Client: The target is the plasmid mobilization relaxosome protein MobC, from Chitinophagaceae.

Target sequence: MCSKIMKQIEKSKYTRRVTIRFKPEEFQQIETACNESVYRKLSEYARRVLLGKPVTINYRNQSTDQLLMVLNLIKTELSAIGNNFNQSVHKLHTLDTVPEVKTWAVMNEATKKILMQKVEEIRIKLIQIYEACDRK

Starting minibinder: SLSLIEILKLLEKKMKNPDNKQALKDIIEALENLVDSDEEKKMKKKLKKAKSSEQRSAYEAAVKFLSGFNEWMKAERKVKNQ

Consultant: All structures and binding outcomes here are computed predictions, not measurements.

Client: Is Glu54Lys with Glu76Gln neutral as far as binding goes?

Consultant: Yes, it is predicted to be neutral. In the binder's fourth helix, Lys54 only grazes target Val98, while Gln76 stays against target Val119 but gives up the salt bridge to Arg123. That charge pair seems dispensable here. The starting design remains the baseline.

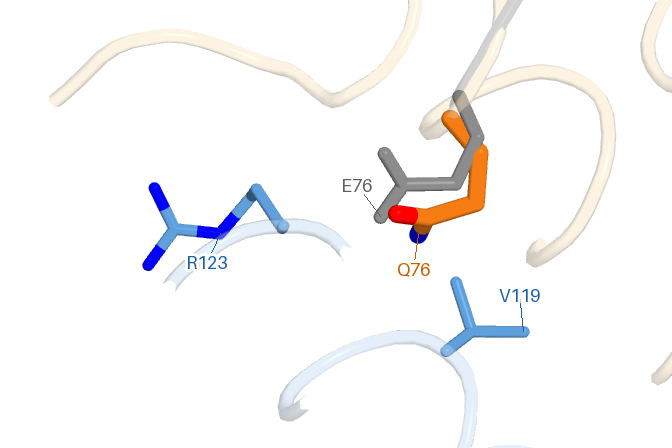
Glu76Gln near target Val119 and Arg123, with the old side chain gray, the new one orange and target residues blue. The close-ups each come from a single predicted structure, whose polar contacts are dashed; the discussion ignores those that don't recur across predictions.

Client: Does Ile5Val with Leu8Val make a better binder than the baseline?

Consultant: No, they are on par in the predictions. In the first helix, position 5 has no lasting target contact either way, and shortening residue 8 loosens its contact with target Leu126, apparently at little cost.

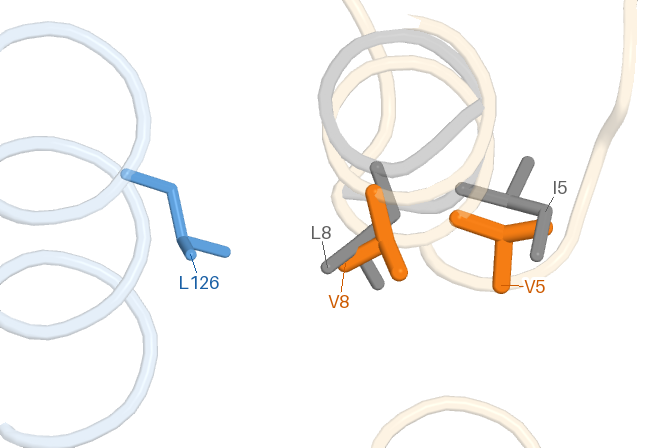
Leu8Val and Ile5Val, with target Leu126.

Client: Does Ile7Thr retain, exceed or fall short of the baseline's binding?

Consultant: It is predicted to fall far short. Binder Ile7, in the first helix, lies against target Arg123, Leu126 and Ile127, whereas threonine reaches only Leu126. A smaller, polar side chain probably covers this greasy patch poorly.

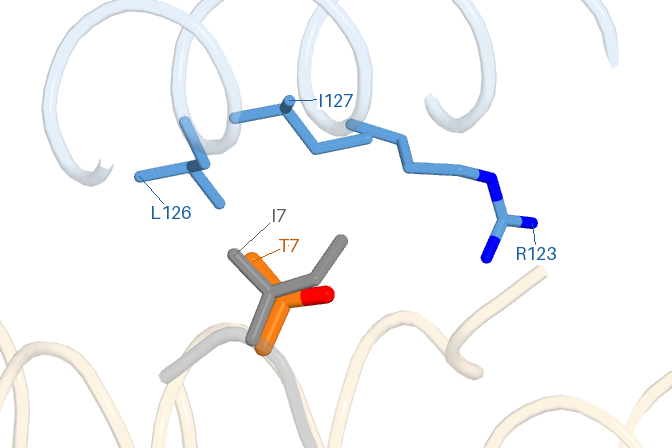
Ile7Thr beside target Arg123, Leu126 and Ile127.

Client: Is Phe69Gln a neutral change?

Consultant: Yes, neutral for modelled binding on this baseline. Glutamine in the fourth helix still meets target Phe85, though both it and binder Trp72 lose target Leu115. Binder Met73 now reaches Phe85 too, which may compensate.

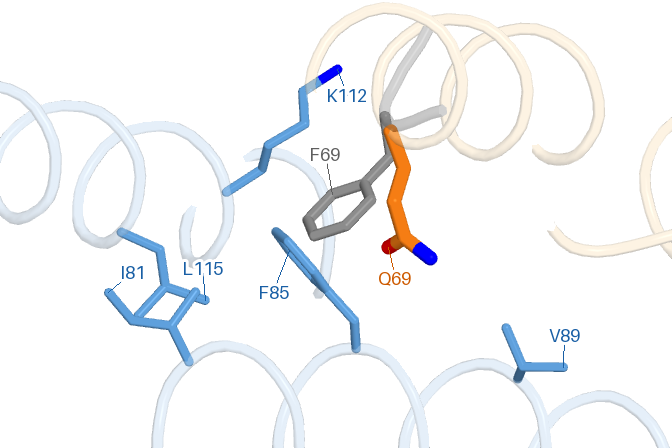
Phe69Gln with target Phe85, Lys112 and Leu115.

Client: Is the candidate with Leu4Phe and Glu54Ala a better binder?

Consultant: No, it is expected to be much poorer. In the first helix, Phe4 adds target Val119 and Ile122 to leucine's partners, Arg123 and Leu126, while binder Ala54 keeps target Val98. These contacts don't explain the drop, and neither change can be blamed alone.

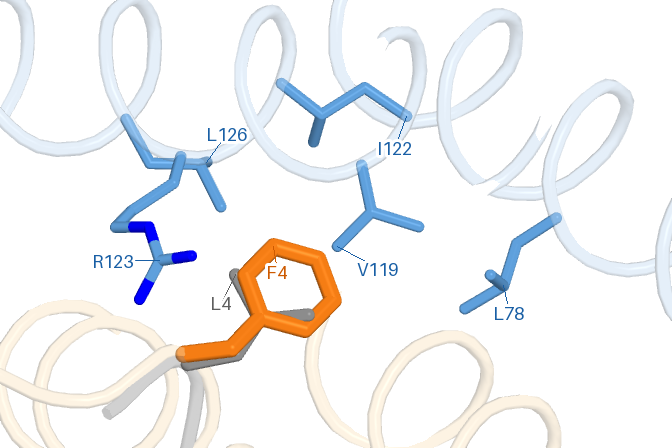
Leu4Phe among target Val119, Ile122, Arg123 and Leu126.

Client: Does Ile27Met with Phe65Trp match, beat or trail the baseline?

Consultant: It matches its predicted binding. Met27, in the second helix, adds target Leu78. Trp65, in the fourth, trades target Glu109 for Ser88 and hydrogen bonds to the backbone of Asn108. Packing lost at binder Leu4, Ala23 and Leu34 may offset those gains.

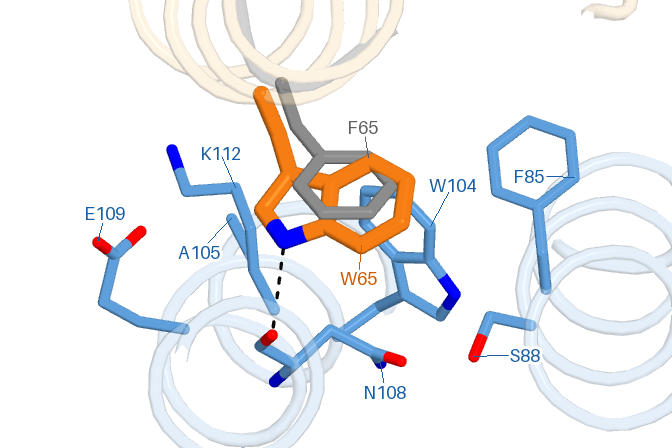
Phe65Trp with target Phe85, Ser88, Trp104, Asn108 and Glu109.

Client: Is Leu4Phe with Lys14Phe neutral for binding?

Consultant: No, it is computed to be detrimental. The binder shifts, leaving Phe4 without a steady partner. Position 14, also in the first helix, exchanges target Tyr130 and a salt bridge to Asp134 for Leu71. Together, the rings may unseat this helix.

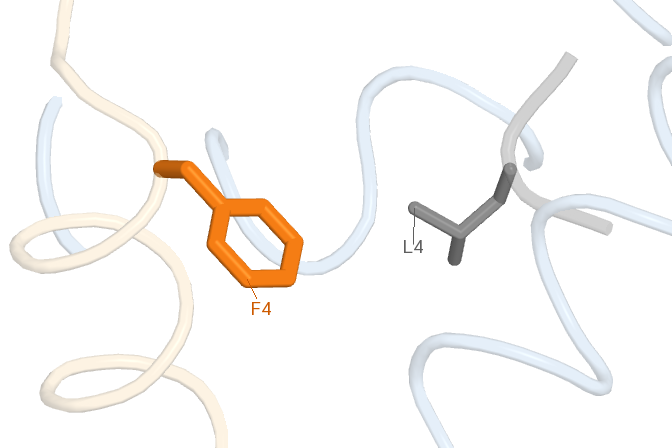
Leu4Phe, with the old binder laid onto the new pose and no target residue close enough to draw.

Client: Does Leu4Gln alone give a better binder?

Consultant: No, a far poorer one by prediction. Gln4 leaves target Arg123 and Leu126 for Val119 and a hydrogen bond to Glu120, and binder Leu2, Ile7 and Leu11 each lose a contact. Leucine's size and nonpolar character probably help seat the first helix.

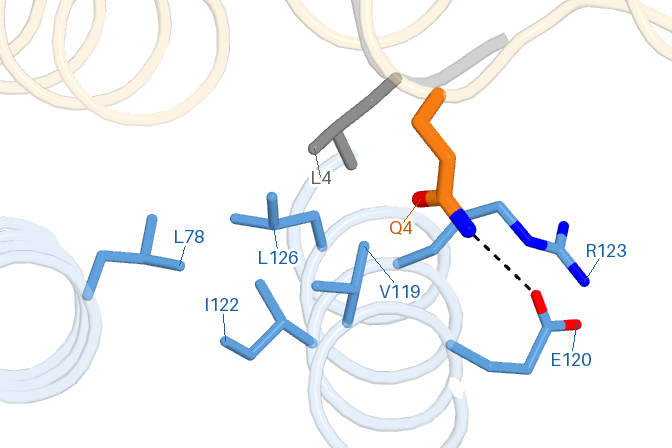
Leu4Gln near target Val119, Glu120, Arg123 and Leu126.

Client: Does Asn20Tyr with Ala23Phe retain, exceed or fall short of baseline binding?

Consultant: Its modelled binding falls far short. These second-helix positions originally cover target Leu67 and Leu71; the rings extend to Thr64, Leu68, Asn72 and Lys75. But binder Asp26 loses packing against target Lys75, and binder Ile27 loses target Ile74, suggesting that the bulk displaces neighbors.

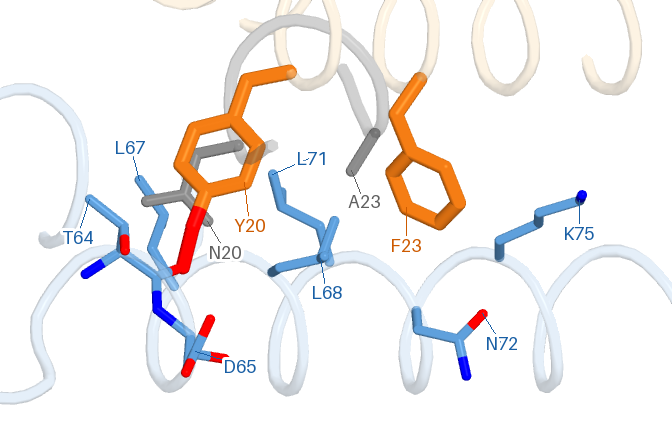
Asn20Tyr and Ala23Phe along target Thr64, Leu67, Leu68, Leu71 and Lys75.

Client: Is Lys14Leu neutral?

Consultant: Yes, predicted binding is about the same. Leucine keeps the contact with target Tyr130 and forfeits the salt bridge to Asp134, so that bridge appears optional.

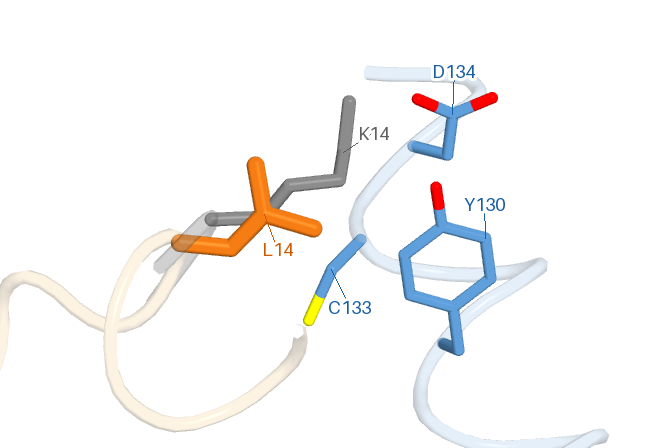
Lys14Leu beside target Tyr130, Cys133 and Asp134.

Client: Is the Leu11Trp and Lys14Arg candidate better than the baseline?

Consultant: No, it is predicted to bind less well. Arg14 keeps the bridge to target Asp134 but leaves Tyr130. In the same helix, Trp11 gains target Leu71 and Cys133 while losing Leu126, as binder Ile7 also does. Tryptophan may be too bulky here, though its effect isn't isolated.

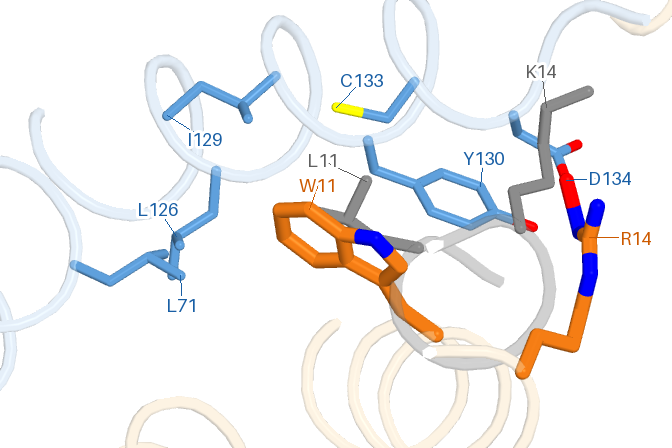
Leu11Trp and Lys14Arg with target Leu71, Leu126, Tyr130 and Asp134.

Client: Does Ala58Glu with Phe69Leu preserve, improve or weaken binding?

Consultant: It is expected to preserve it. In the fourth helix, Glu58 keeps alanine's target partners, Val98, Val101 and Lys102. Leu69 holds target Phe85 and swaps Leu115 for Lys112. Both positions seem to have some latitude on this baseline.

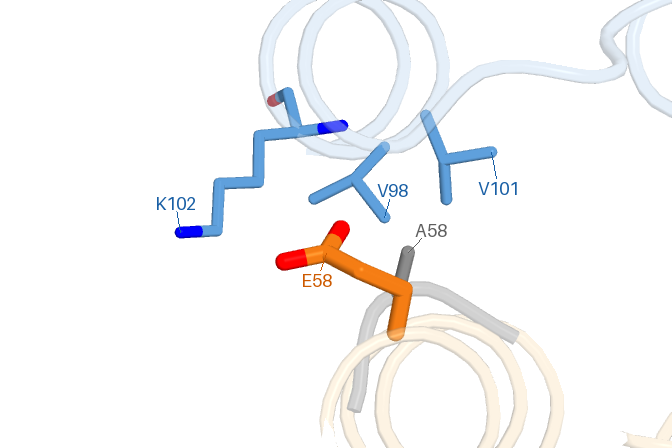
Ala58Glu beside target Val98, Val101 and Lys102.

Client: Is Leu31Phe a neutral change?

Consultant: No, it is predicted to be beneficial, and it joins the baseline. Leucine in the second helix rests on target Leu78, whereas phenylalanine only brushes Leu78 and Val119. The benefit may be indirect: binder Leu4, Ile7 and Lys42 gain target Val119, Tyr130 and His93 respectively, although other contacts disappear.

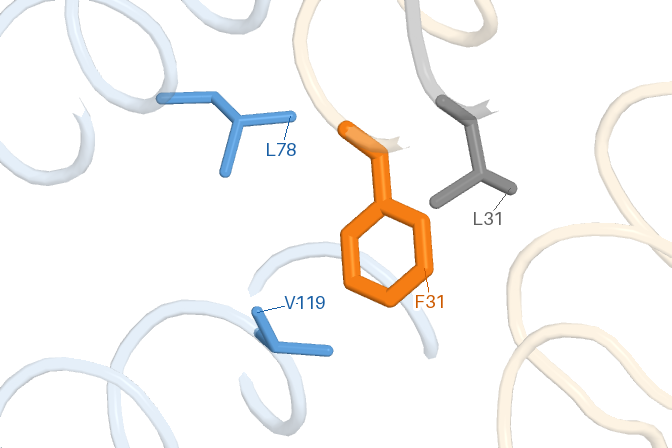
Leu31Phe with target Leu78 and Val119.

Client: Does Ile27Lys with Glu76Met improve on this new baseline?

Consultant: No, computed binding is much poorer. Binder Ile27 sits against target Leu71, Ile74 and Lys75, but lysine merely skims Lys75. Met76 loses the bridge to target Arg123. Since an earlier candidate tolerates losing that bridge, I suspect the new charge, facing nonpolar residues and another lysine.

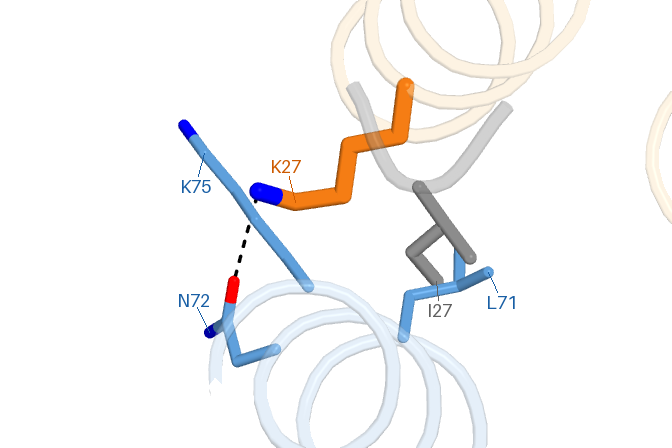
Ile27Lys near target Leu71, Asn72 and Lys75, with the old binder laid onto the new pose.

Client: Does Leu24Asn with Lys46Glu retain, exceed or fall short of baseline binding?

Consultant: The prediction puts it far short. In the baseline, second-helix Leu24 meets target Leu71, and third-helix Lys46 just reaches target Leu95. The candidate cannot be placed reliably, so its contacts are unknown. Lost nonpolar packing or the charge reversal could be responsible.

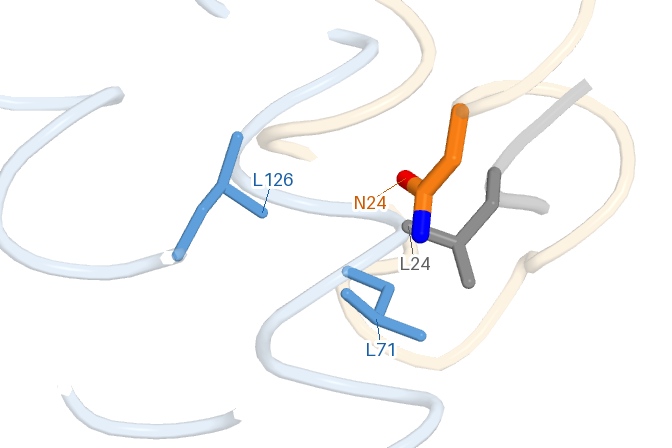
Leu24Asn laid onto the earlier design's pose, with target Leu71 and Leu126.

Client: Is Phe69Gln neutral with Leu31Phe present?

Consultant: No, here it is detrimental to predicted binding. Glutamine keeps target Phe85 and Lys112 but loses Leu115, this time with no new contact from binder Met73. A change tolerated in one background can evidently be costly in another.

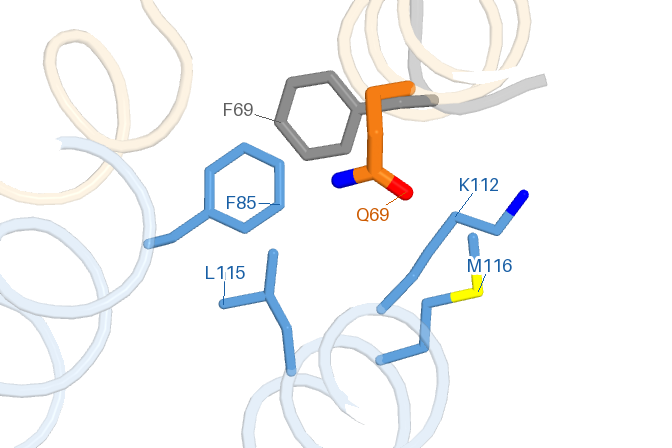
Phe69Gln among target Phe85, Lys112, Leu115 and Met116.

Client: Does Leu2Pro with Phe65Ser make a better binder?

Consultant: Yes, it is predicted to, and both changes enter the baseline. In the opening loop, Pro2 rests on target Ile127, where leucine only grazes Arg123. Ser65 gives up target Phe85 and Trp104 but hydrogen bonds to Asn108 and Glu109 and, through its backbone, to Lys112. Binder Ala62 and Leu66 now cover target Trp104. A small hydroxyl plausibly suits that polar patch, but either change could supply the gain.

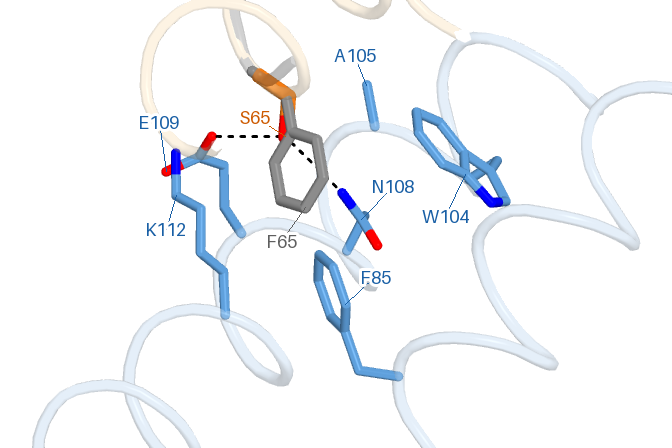
Phe65Ser with target Phe85, Trp104, Asn108, Glu109 and Lys112.

Client: Does Asn20Gln with Ala30Asn match, beat or trail that baseline?

Consultant: It trails in modelled binding. Gln20 adds target Leu68 and a hydrogen bond to the backbone of Thr64. Further along the second helix, Asn30 loses alanine's contact with target Leu78, and binder Leu11 and Ile27 also lose packing. The new hydrogen bond apparently cannot repay those nonpolar losses.

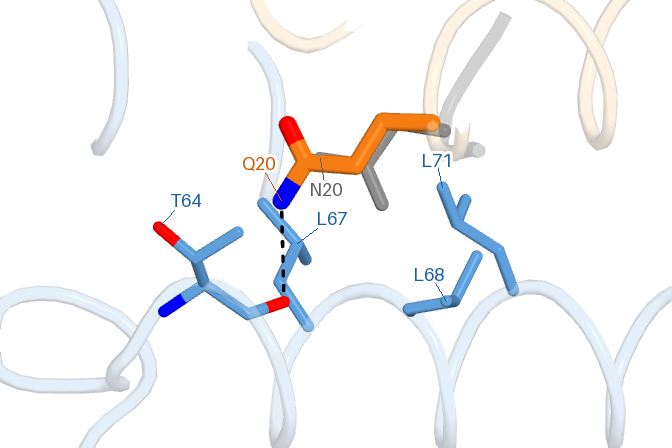
Asn20Gln beside target Thr64, Leu67, Leu68 and Leu71.

Client: Is Asn17Asp neutral as far as binding goes?

Consultant: Yes, it is predicted to be neutral, so the baseline stands. Either residue touches target Thr64 from the loop after the first helix. Binder Asn20 gains contacts with target Leu68, without evident benefit.

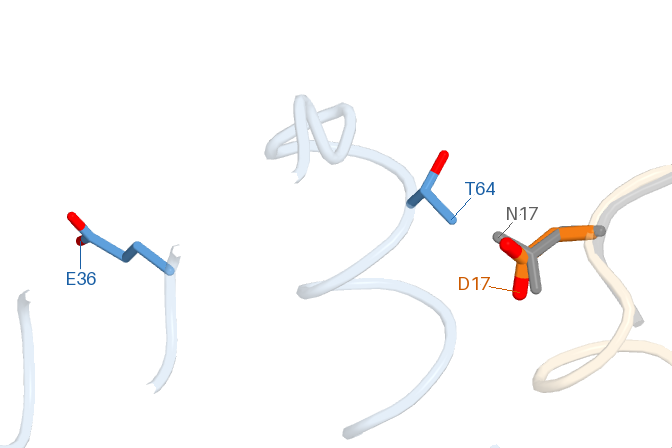
Asn17Asp with target Glu36 and Thr64.

Client: Which design is best overall?

Consultant: The one carrying Leu2Pro, Leu31Phe and Phe65Ser. It is predicted to bind far better than the start, with a confidently modelled interface.

Final sequence: SPSLIEILKLLEKKMKNPDNKQALKDIIEAFENLVDSDEEKKMKKKLKKAKSSEQRSAYEAAVKSLSGFNEWMKAERKVKNQ

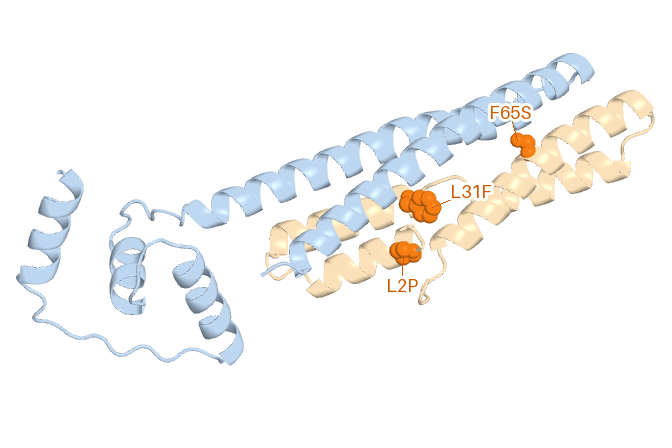
The final complex, with the target pale blue, the binder pale orange and side chains that differ from the start as orange spheres.

Client: What does this target want from a binder?

Consultant: The predictions favor medium-sized nonpolar side chains on the first two helices. Binder Leu4, Ile7 and Leu11 cover the target stretch from Val119 to Tyr130, while binder Leu24 and Ile27 gather around target Leu71. The evidence is cleanest at positions 4 and 7, where single polar replacements cost heavily.

They also favor phenylalanine at binder position 31 and, alongside it, Phe69 against target Phe85 and Leu115. Binder Pro2 and Ser65 are favored as a pair, offering a compact contact with target Ile127 and hydrogen bonds around Asn108 and Glu109. The salt bridges from binder positions 14 and 76 each look expendable in the starting design.

They discourage polar or charged groups on the nonpolar faces of the first two helices. Candidates with aromatic rings at binder positions 4, 11, 14, 20 or 23 also fare worse, although those rings always come in paired changes. Touching more of the target does not by itself improve predicted binding.